# Fitting a minibinder to the molybdopterin synthase catalytic subunit

How does a small helical protein grip a surface where aromatic rings lie among charged side chains? At this site on the bacterial molybdopterin synthase catalytic subunit, a binder has to cover nonpolar surface without leaving nearby polar groups short of partners.

Target sequence: MFSAIVRERIDPAHVLTLIGADQDGASLLFLGVVRDHNDGRSVGGMRYDTYEEMAAEVLSEIVDEAARSAGTDRIATIHRTGELEVGEVSVAIAVSSPHRAQAYDASRYIIEEIKKRLPVWKKERYSDGAEEWVEGRTPRAPDVAHQAPGAPDVAPKADGS

Starting minibinder, 88 residues: GLTREQREAIQFLYIGYLLFAAQQGPSAVSDQELEALARVANEPDLLASLRKLGDGLVRQYAKESPQAAENVREVAERFDRAAERLRQ

The two are predicted to dock like this:
């Protein structure tokens, strides 16, 4: 298993080299890619901000969970941080497994848990020069006890109760 | 006590505040916001964990921008004071 938070460009072909075993009959690669559009506005680029040490720990936990539940440890997940341009890969998830269902299950679990738990915040740079926080909305003063705007897709009390 | 999911959400929110302050300045996060977070984060182990996260983010930003690191430090100190007041 491999997981990392990186600032450099993600090479999908390299990520695929981090998985595989002789018993594996299926390989799957998921790529999250920077689009040129968000909410009808033209996007010129973006920046992911995070505390890299914490993000790396959370990502490792997510990958470990996926491996246990899907029954394969041939998983590589890399999430990029810092400045990204349109068309660049922000996240890559590679899984290999004996059968395709395990690979789909692991990949889906990983991307859904990343969206919920990975402490990354996205700031879009629009083509008109404006910048706005988008994913996680805004990291401003939400209702801590009632899942605020800009918070991750995890309800603090409901998820923990 | 708080559940694991609740602790993770509080940690996530705290880091969000610090990242926002790093980019926008320490005034971007109000004392009211920090007091509300301190009230929910009312366990000693969680408060210690948040302090460690704040210290780590200061170190991370020190490599990129001394000003961003100072913005984070200021908000983290304000949070610590708010938590201390609630303990008393």
């Amino acid at each position: 298993m491999f997981s990392a938070i990186v600032r450099e460009r993600i090479d999908p072909a390299h990520v695929l080299t981090l998985i595989g075993a002789d018993q594996d009959g299926a390989s799957l690669l998921f790529l999250g890619v920077v689009r040129d559009h968000n909410d009808g506005r033209s996007v010129g680029g973006m920046r992911y901000d995070t505390y890299e040490e914490m993000a790396a720990e959370v990502l490792s936990e997510i990958v470990d969970e996926a491996a246990r539940s899907a029954g394969t440890d041939r998983i590589a997940t890399i999430h990029r941080t810092g400045e990204l341009e349109v068309g660049e890969v922000s996240v890559a998830i590679a899984v290999s497994s004996p059968h395709r269902a395990q690979a789909y299950d692991a990949s889906r679990y990983i991307i859904e848990e990343i969206k919920k738990r990975l402490p990354v915040w996205k700031k879009e740079r629009y083509s008109d020069g404006a910048e706005e926080w988008v994913e996680g909305r805004t990291p401003r003063a939400p209702d801590v006890a009632h899942q605020a705007p800009g918070a991750p897709d995890v309800a603090p009390k409901a998820d923990g109760s | 006590g708080l559940t694991r999911e609740q602790r993770e959400a509080i940690q996530f929110l705290y880091i969000g505040y610090l990242l926002f302050a790093a980019q926008q300045g320490p005034s971007a996060v109000s004392d009211q916001e920090l007091e509300a977070l301190a009230r929910v984060a009312n366990e000693p182990d969680l408060l210690a964990s948040l302090r460690k996260l704040g210290d780590g983010l200061v170190r991370q930003y020190a490599k990129e921008s001394p000003q961003a690191a100072e913005n984070v430090r200021e908000v983290a100190e304000r949070f610590d004071r708010a938590a201390e007041r609630l303990r008393q």

Every structure and binding outcome here comes from computation, not experiment. Each variant carries mutations in the binder and is compared with the parent, the best design so far.

## F20→L

Does F20→L do anything to binding at all? Not really, it is predicted to be neutral. Phenylalanine rests against target W133, while leucine only grazes it in a shifted pose. The weaker contact has no evident cost, and the parent keeps F20.

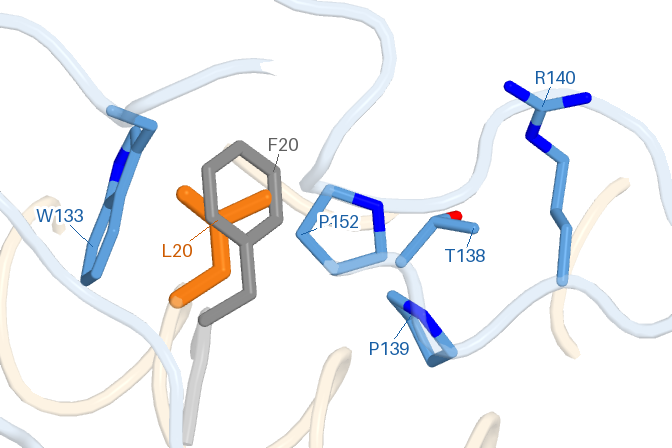
F20→L near target W133, T138 and P139, with the old side chain gray, the new one orange and target residues blue. Throughout, dashed lines are the polar contacts of just the one model drawn; some don't hold up in repeat predictions, and the text doesn't count them.

## V40→I

Does the V40→I variant gain or lose affinity? Neither; computed affinity is unchanged. Valine in helix 2 meets target V144, whereas isoleucine finds no lasting partner, and binder F12 loses target L118. Both contacts seem dispensable, and V40 stays.

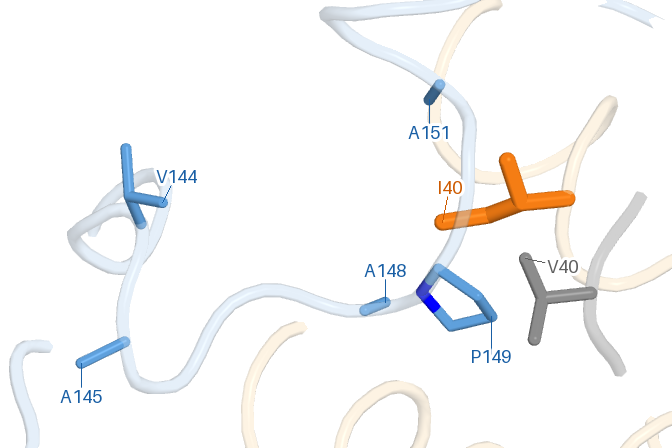
V40→I with target V144, A145 and A148.

## Q32→M + E33→D

How does Q32→M + E33→D alter recognition of the target? Predicted recognition improves, and this variant becomes the parent. In helix 2, E33 only brushes target A141, and Q32, M32 and D33 have no steady partners. The binder shifts, but the contacts do not explain the gain, and neither mutation can be credited alone.

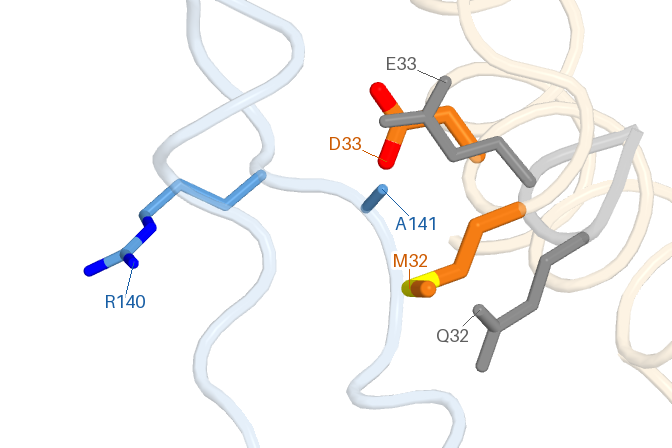
Q32→M + E33→D with target R140 and A141.

## A9→I + Q60→I

Does A9→I + Q60→I sacrifice binding strength? Yes, predicted strength falls sharply, and the pair is dropped. A9 has no regular target contact, but Q60 in helix 3 lies against target Y51 and hydrogen-bonds to the backbone of target T50 and E52. The variant cannot be placed reliably. Isoleucine's inability to make those bonds is a plausible cause, though A9→I may contribute.

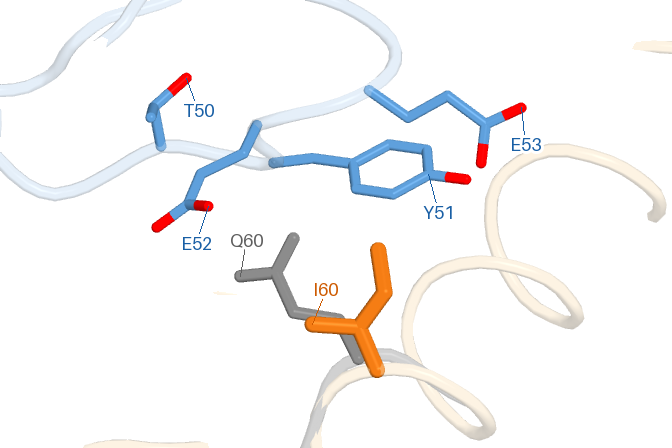
Q60→I laid onto the parent's pose, beside target T50, Y51 and E52.

## R39→Y

Is R39→Y likely to make the binder stickier? No, it is predicted to be less sticky, so R39 stays. This helix 2 arginine has no persistent target contact, and the tyrosine variant has no dependable pose, leaving the loss unexplained.

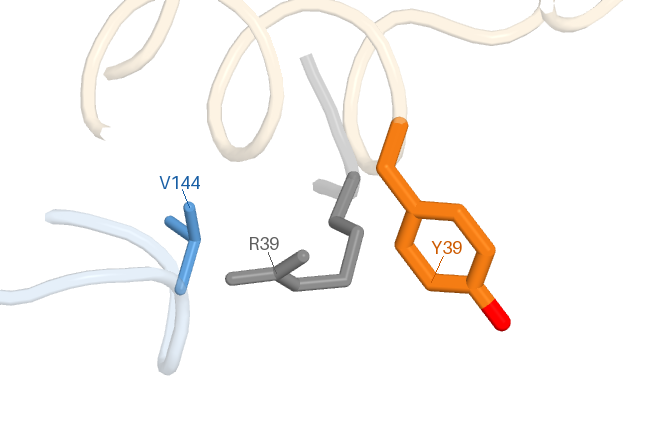
R39→Y with target V144.

## Q23→H + Q60→Y

Is Q23→H + Q60→Y a stronger or weaker binder than the parent? Far weaker, by prediction, and it is set aside. Q23 in helix 1 hydrogen-bonds to target D49 and leans on target W133, while Q60 holds the target backbone. The variant's placement is uncertain. Rings may be poor substitutes for these flexible amides, but the two effects cannot be separated.

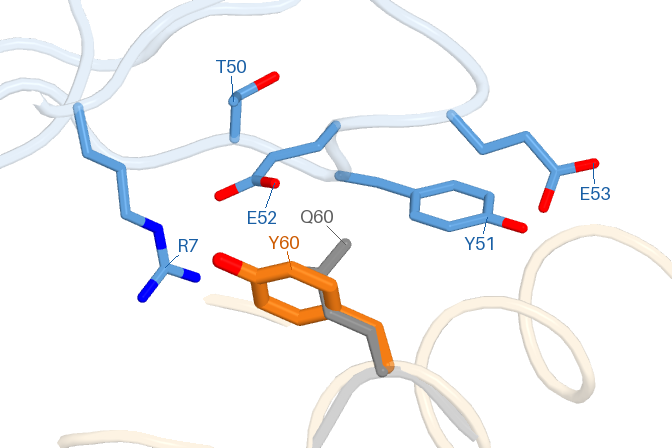
Q60→Y laid onto the parent's pose, with target R7, T50, Y51 and E52.

## Q60→W

Does Q60→W do anything to binding? Yes, it greatly weakens predicted binding, and Q60 stays. No reliable pose emerges, and here the loss belongs to position 60 alone. All three replacements remove the amide that bonds to the backbone of target T50 and E52, suggesting that bulk cannot stand in for those bonds.

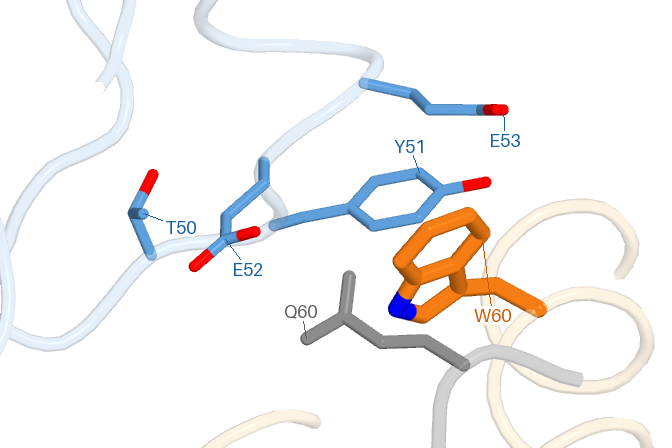
Q60→W beside target T50, Y51 and E52.

## L19→A

Does the L19→A variant gain or lose affinity? It loses a great deal of computed affinity and is discarded. L19 in helix 1 sits against target T50 and W121. Alanine's lone methyl group probably leaves that surface uncovered, although the variant's pose is too uncertain to tell.

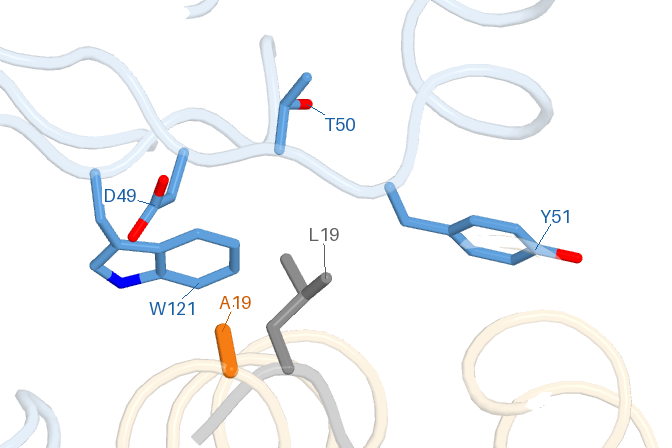
L19→A with target D49, T50, Y51 and W121.

## L19→I

How does L19→I alter recognition? Modelled recognition improves, and I19 is carried forward. As the binder shifts, isoleucine keeps target T50 and W121 and also reaches target D49. It matches leucine in size but branches nearer the backbone. Taken with alanine, this suggests that both bulk and shape matter.

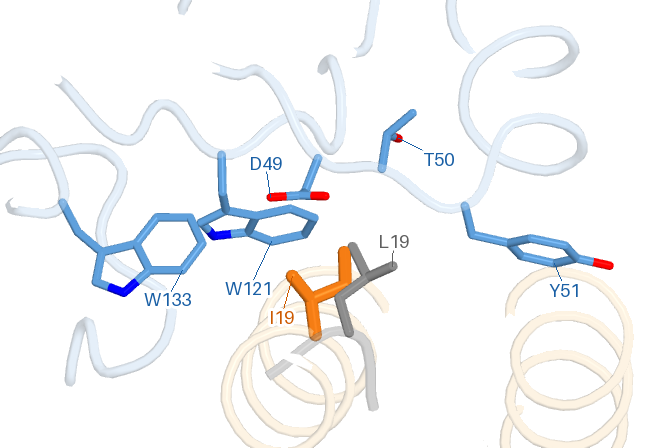
L19→I with target D49, T50, W121 and W133.

## L53→I

Does L53→I sacrifice binding strength? No, predicted strength improves, and I53 joins the parent. Leucine in helix 3 touches target Y51 and M54. Isoleucine keeps only the tyrosine, which binder Q60 no longer rests on. The altered pose may fit better, but the contacts alone do not account for the gain.

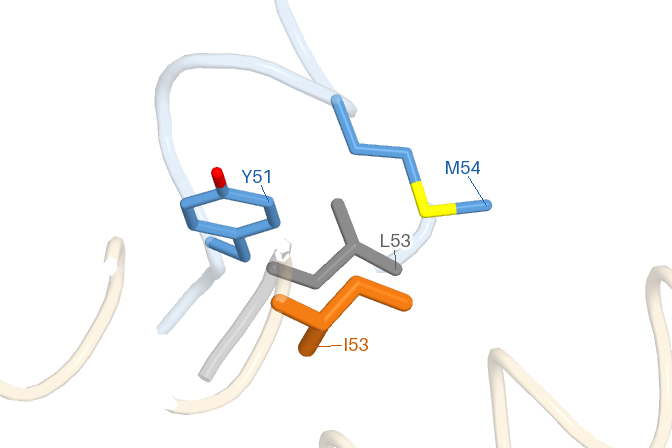
L53→I beside target Y51 and M54.

## S30→E

Is S30→E likely to make the binder stickier? No, binding is expected to stay about the same. The pose moves, but neither serine nor glutamate engages the target steadily from this loop. S30 remains.

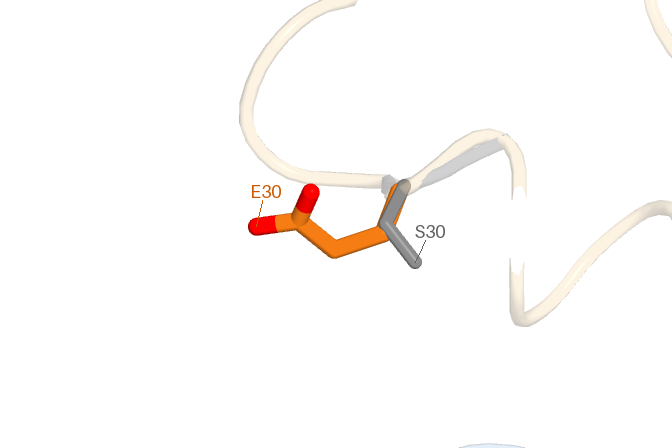
S30→E, with the parent laid onto the new pose and no target residue near enough to draw.

## F12→V

Is the F12→V variant stronger or weaker than the parent? It is predicted to be stronger, and becomes the parent. Phenylalanine in helix 1 contacts target P119 and T138, whereas valine contacts target P119 and W121. Binder Q11 also gains target M54. The smaller side chain may let the helix settle more snugly against this nonpolar patch.

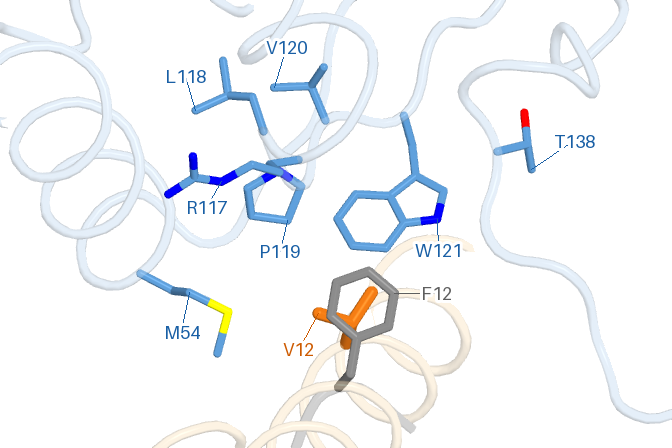
F12→V with target M54, P119, W121 and T138.

## L13→F

Does L13→F affect binding at all? Not really, the prediction is neutral. Leucine in helix 1 just skims target P142, and phenylalanine holds nothing steadily in the shifted pose. The ring apparently has nothing to cover, and L13 stays.

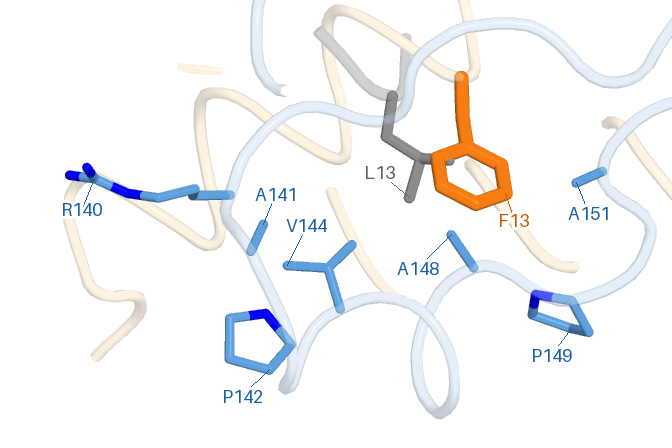
L13→F with target A141, P142 and V144.

## A36→D

Does the A36→D variant gain or lose affinity? Neither; modelled affinity is about the same. Although the binder moves, neither residue at this helix 2 position keeps contact with the target, so the added charge finds no partner there. A36 is retained.

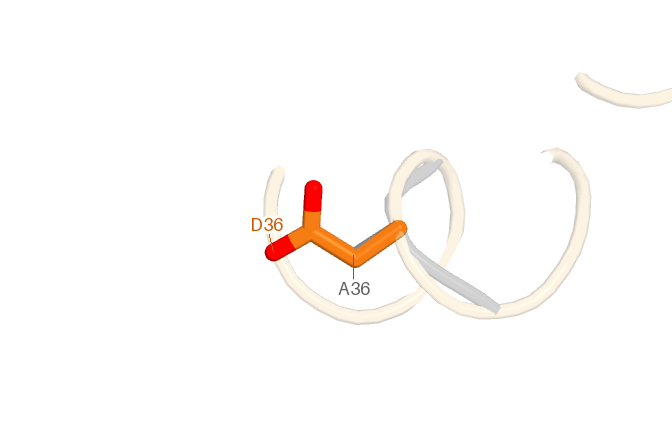
A36→D, with the parent laid onto the new pose and no target residue within drawing range.

## Q23→M + M32→E

How does Q23→M + M32→E alter recognition? Predicted recognition is unchanged, and the parent stands. Methionine at 23 lies against target R47 and W133 just as glutamine does, perhaps because their lengths are similar. Position 32 still lacks a steady target partner.

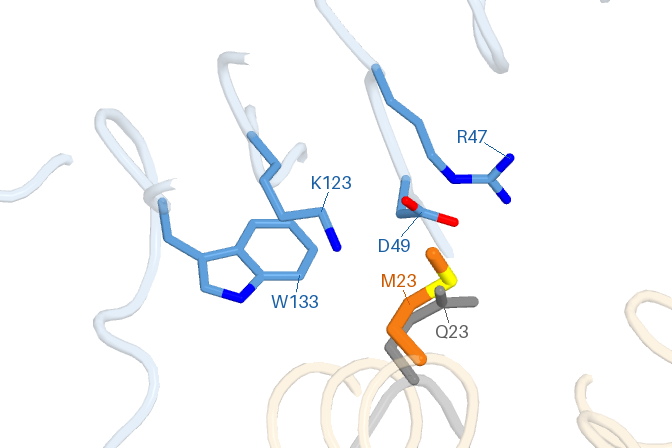
Q23→M with target R47, D49, K123 and W133.

## G56→L

Does G56→L sacrifice binding strength? Yes, the predicted loss is large, and G56 stays. Glycine in helix 3 hardly reaches target Y51, while leucine presses against it and the pose changes. Glycine probably leaves room for the ring to approach the helix, so the added contact may spoil the wider fit.

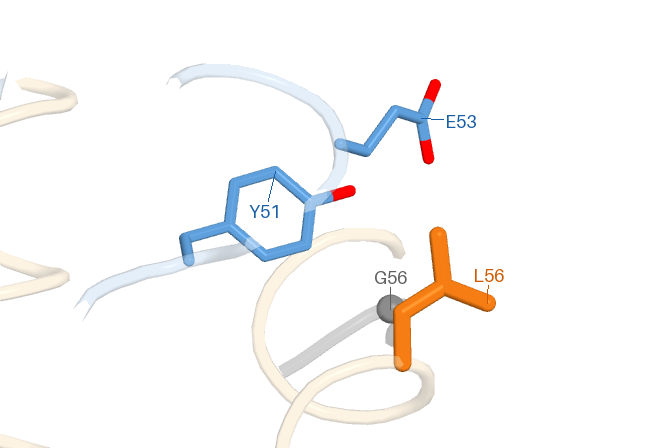
G56→L beside target Y51 and E53.

## Q24→D

Is Q24→D likely to make the binder stickier? Yes, it is predicted to be stickier, and D24 is carried forward. Glutamine in helix 1 only grazes target W133. In an adjusted pose, aspartate hydrogen-bonds to it and forms a salt bridge with target K123, while binder Q23 gains packing and a hydrogen bond with target D49. A short carboxylate seems well suited to the neighbouring lysine charge and indole NH.

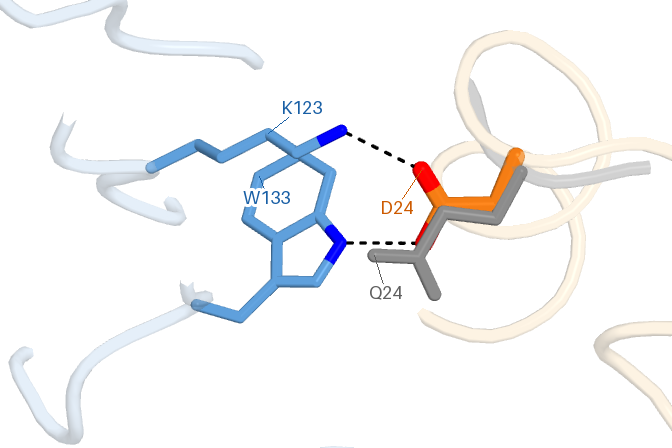
Q24→D beside target K123 and W133.

## L57→K

Is the L57→K variant stronger or weaker than the parent? Far weaker in the prediction, so L57 stays. Both residues contact target Y51 from helix 3. Lysine adds a salt bridge to target D49 and a hydrogen bond to the backbone of target T50, and binder R4 pairs with target E61.

However, the pose shifts: binder Q60 loses its own bond to that backbone, binder V12 leaves target P139, and binder Q23 stops packing against target D49. Lysine may compete with the existing polar network and pay a price for shedding water.

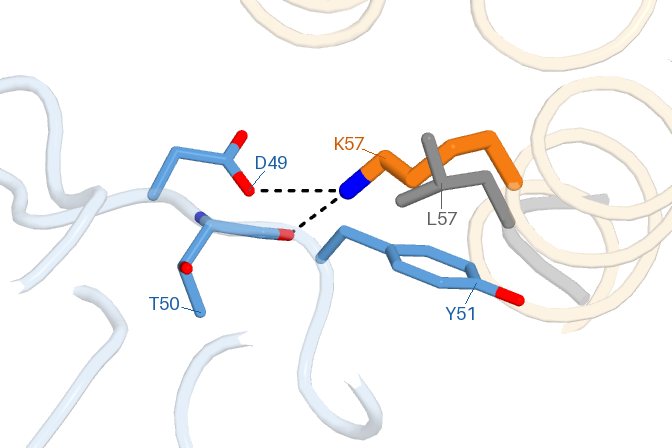
L57→K with target D49, T50 and Y51.

## What does this target want from a binder?

The best design carries F12→V + L19→I + Q24→D + Q32→M + E33→D + L53→I. It is predicted to bind far better than the start, with a confidently modelled interface.

Final sequence: GLTREQREAIQVLYIGYLIFAAQDGPSAVSDMDLEALARVANEPDLLASLRKIGDGLVRQYAKESPQAAENVREVAERFDRAAERLRQ

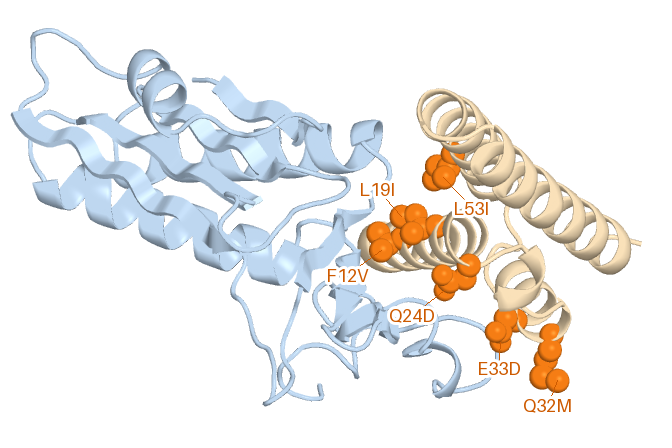
The final complex, with the target pale blue, the binder pale orange and side chains that differ from the start as orange spheres.

The predictions favor a nonpolar centre built from helices 1 and 3. Binder V12, I15, I19 and F20 gather around target W121, with compact valine preferred at 12, isoleucine preferred at 19 and leucine tolerated at 20. Binder I15, I53 and L57 meet target Y51, and G56 appears to give that ring room.

Around this centre, they favor well-matched polar groups. Binder D24 pairs with target K123 and W133, and the amide of binder Q60 bonds to the backbone of target T50 and E52. In the final model, binder Q23 and Y61 also hydrogen-bond to target D49, and binder E64 forms a salt bridge with target R47.

The predictions argue against alanine at binder position 19, tyrosine at 39, bulk at 56, lysine at 57 and large hydrophobic replacements at 60. An added contact, even a salt bridge, seems worthwhile only when the rest of the interface can accommodate it.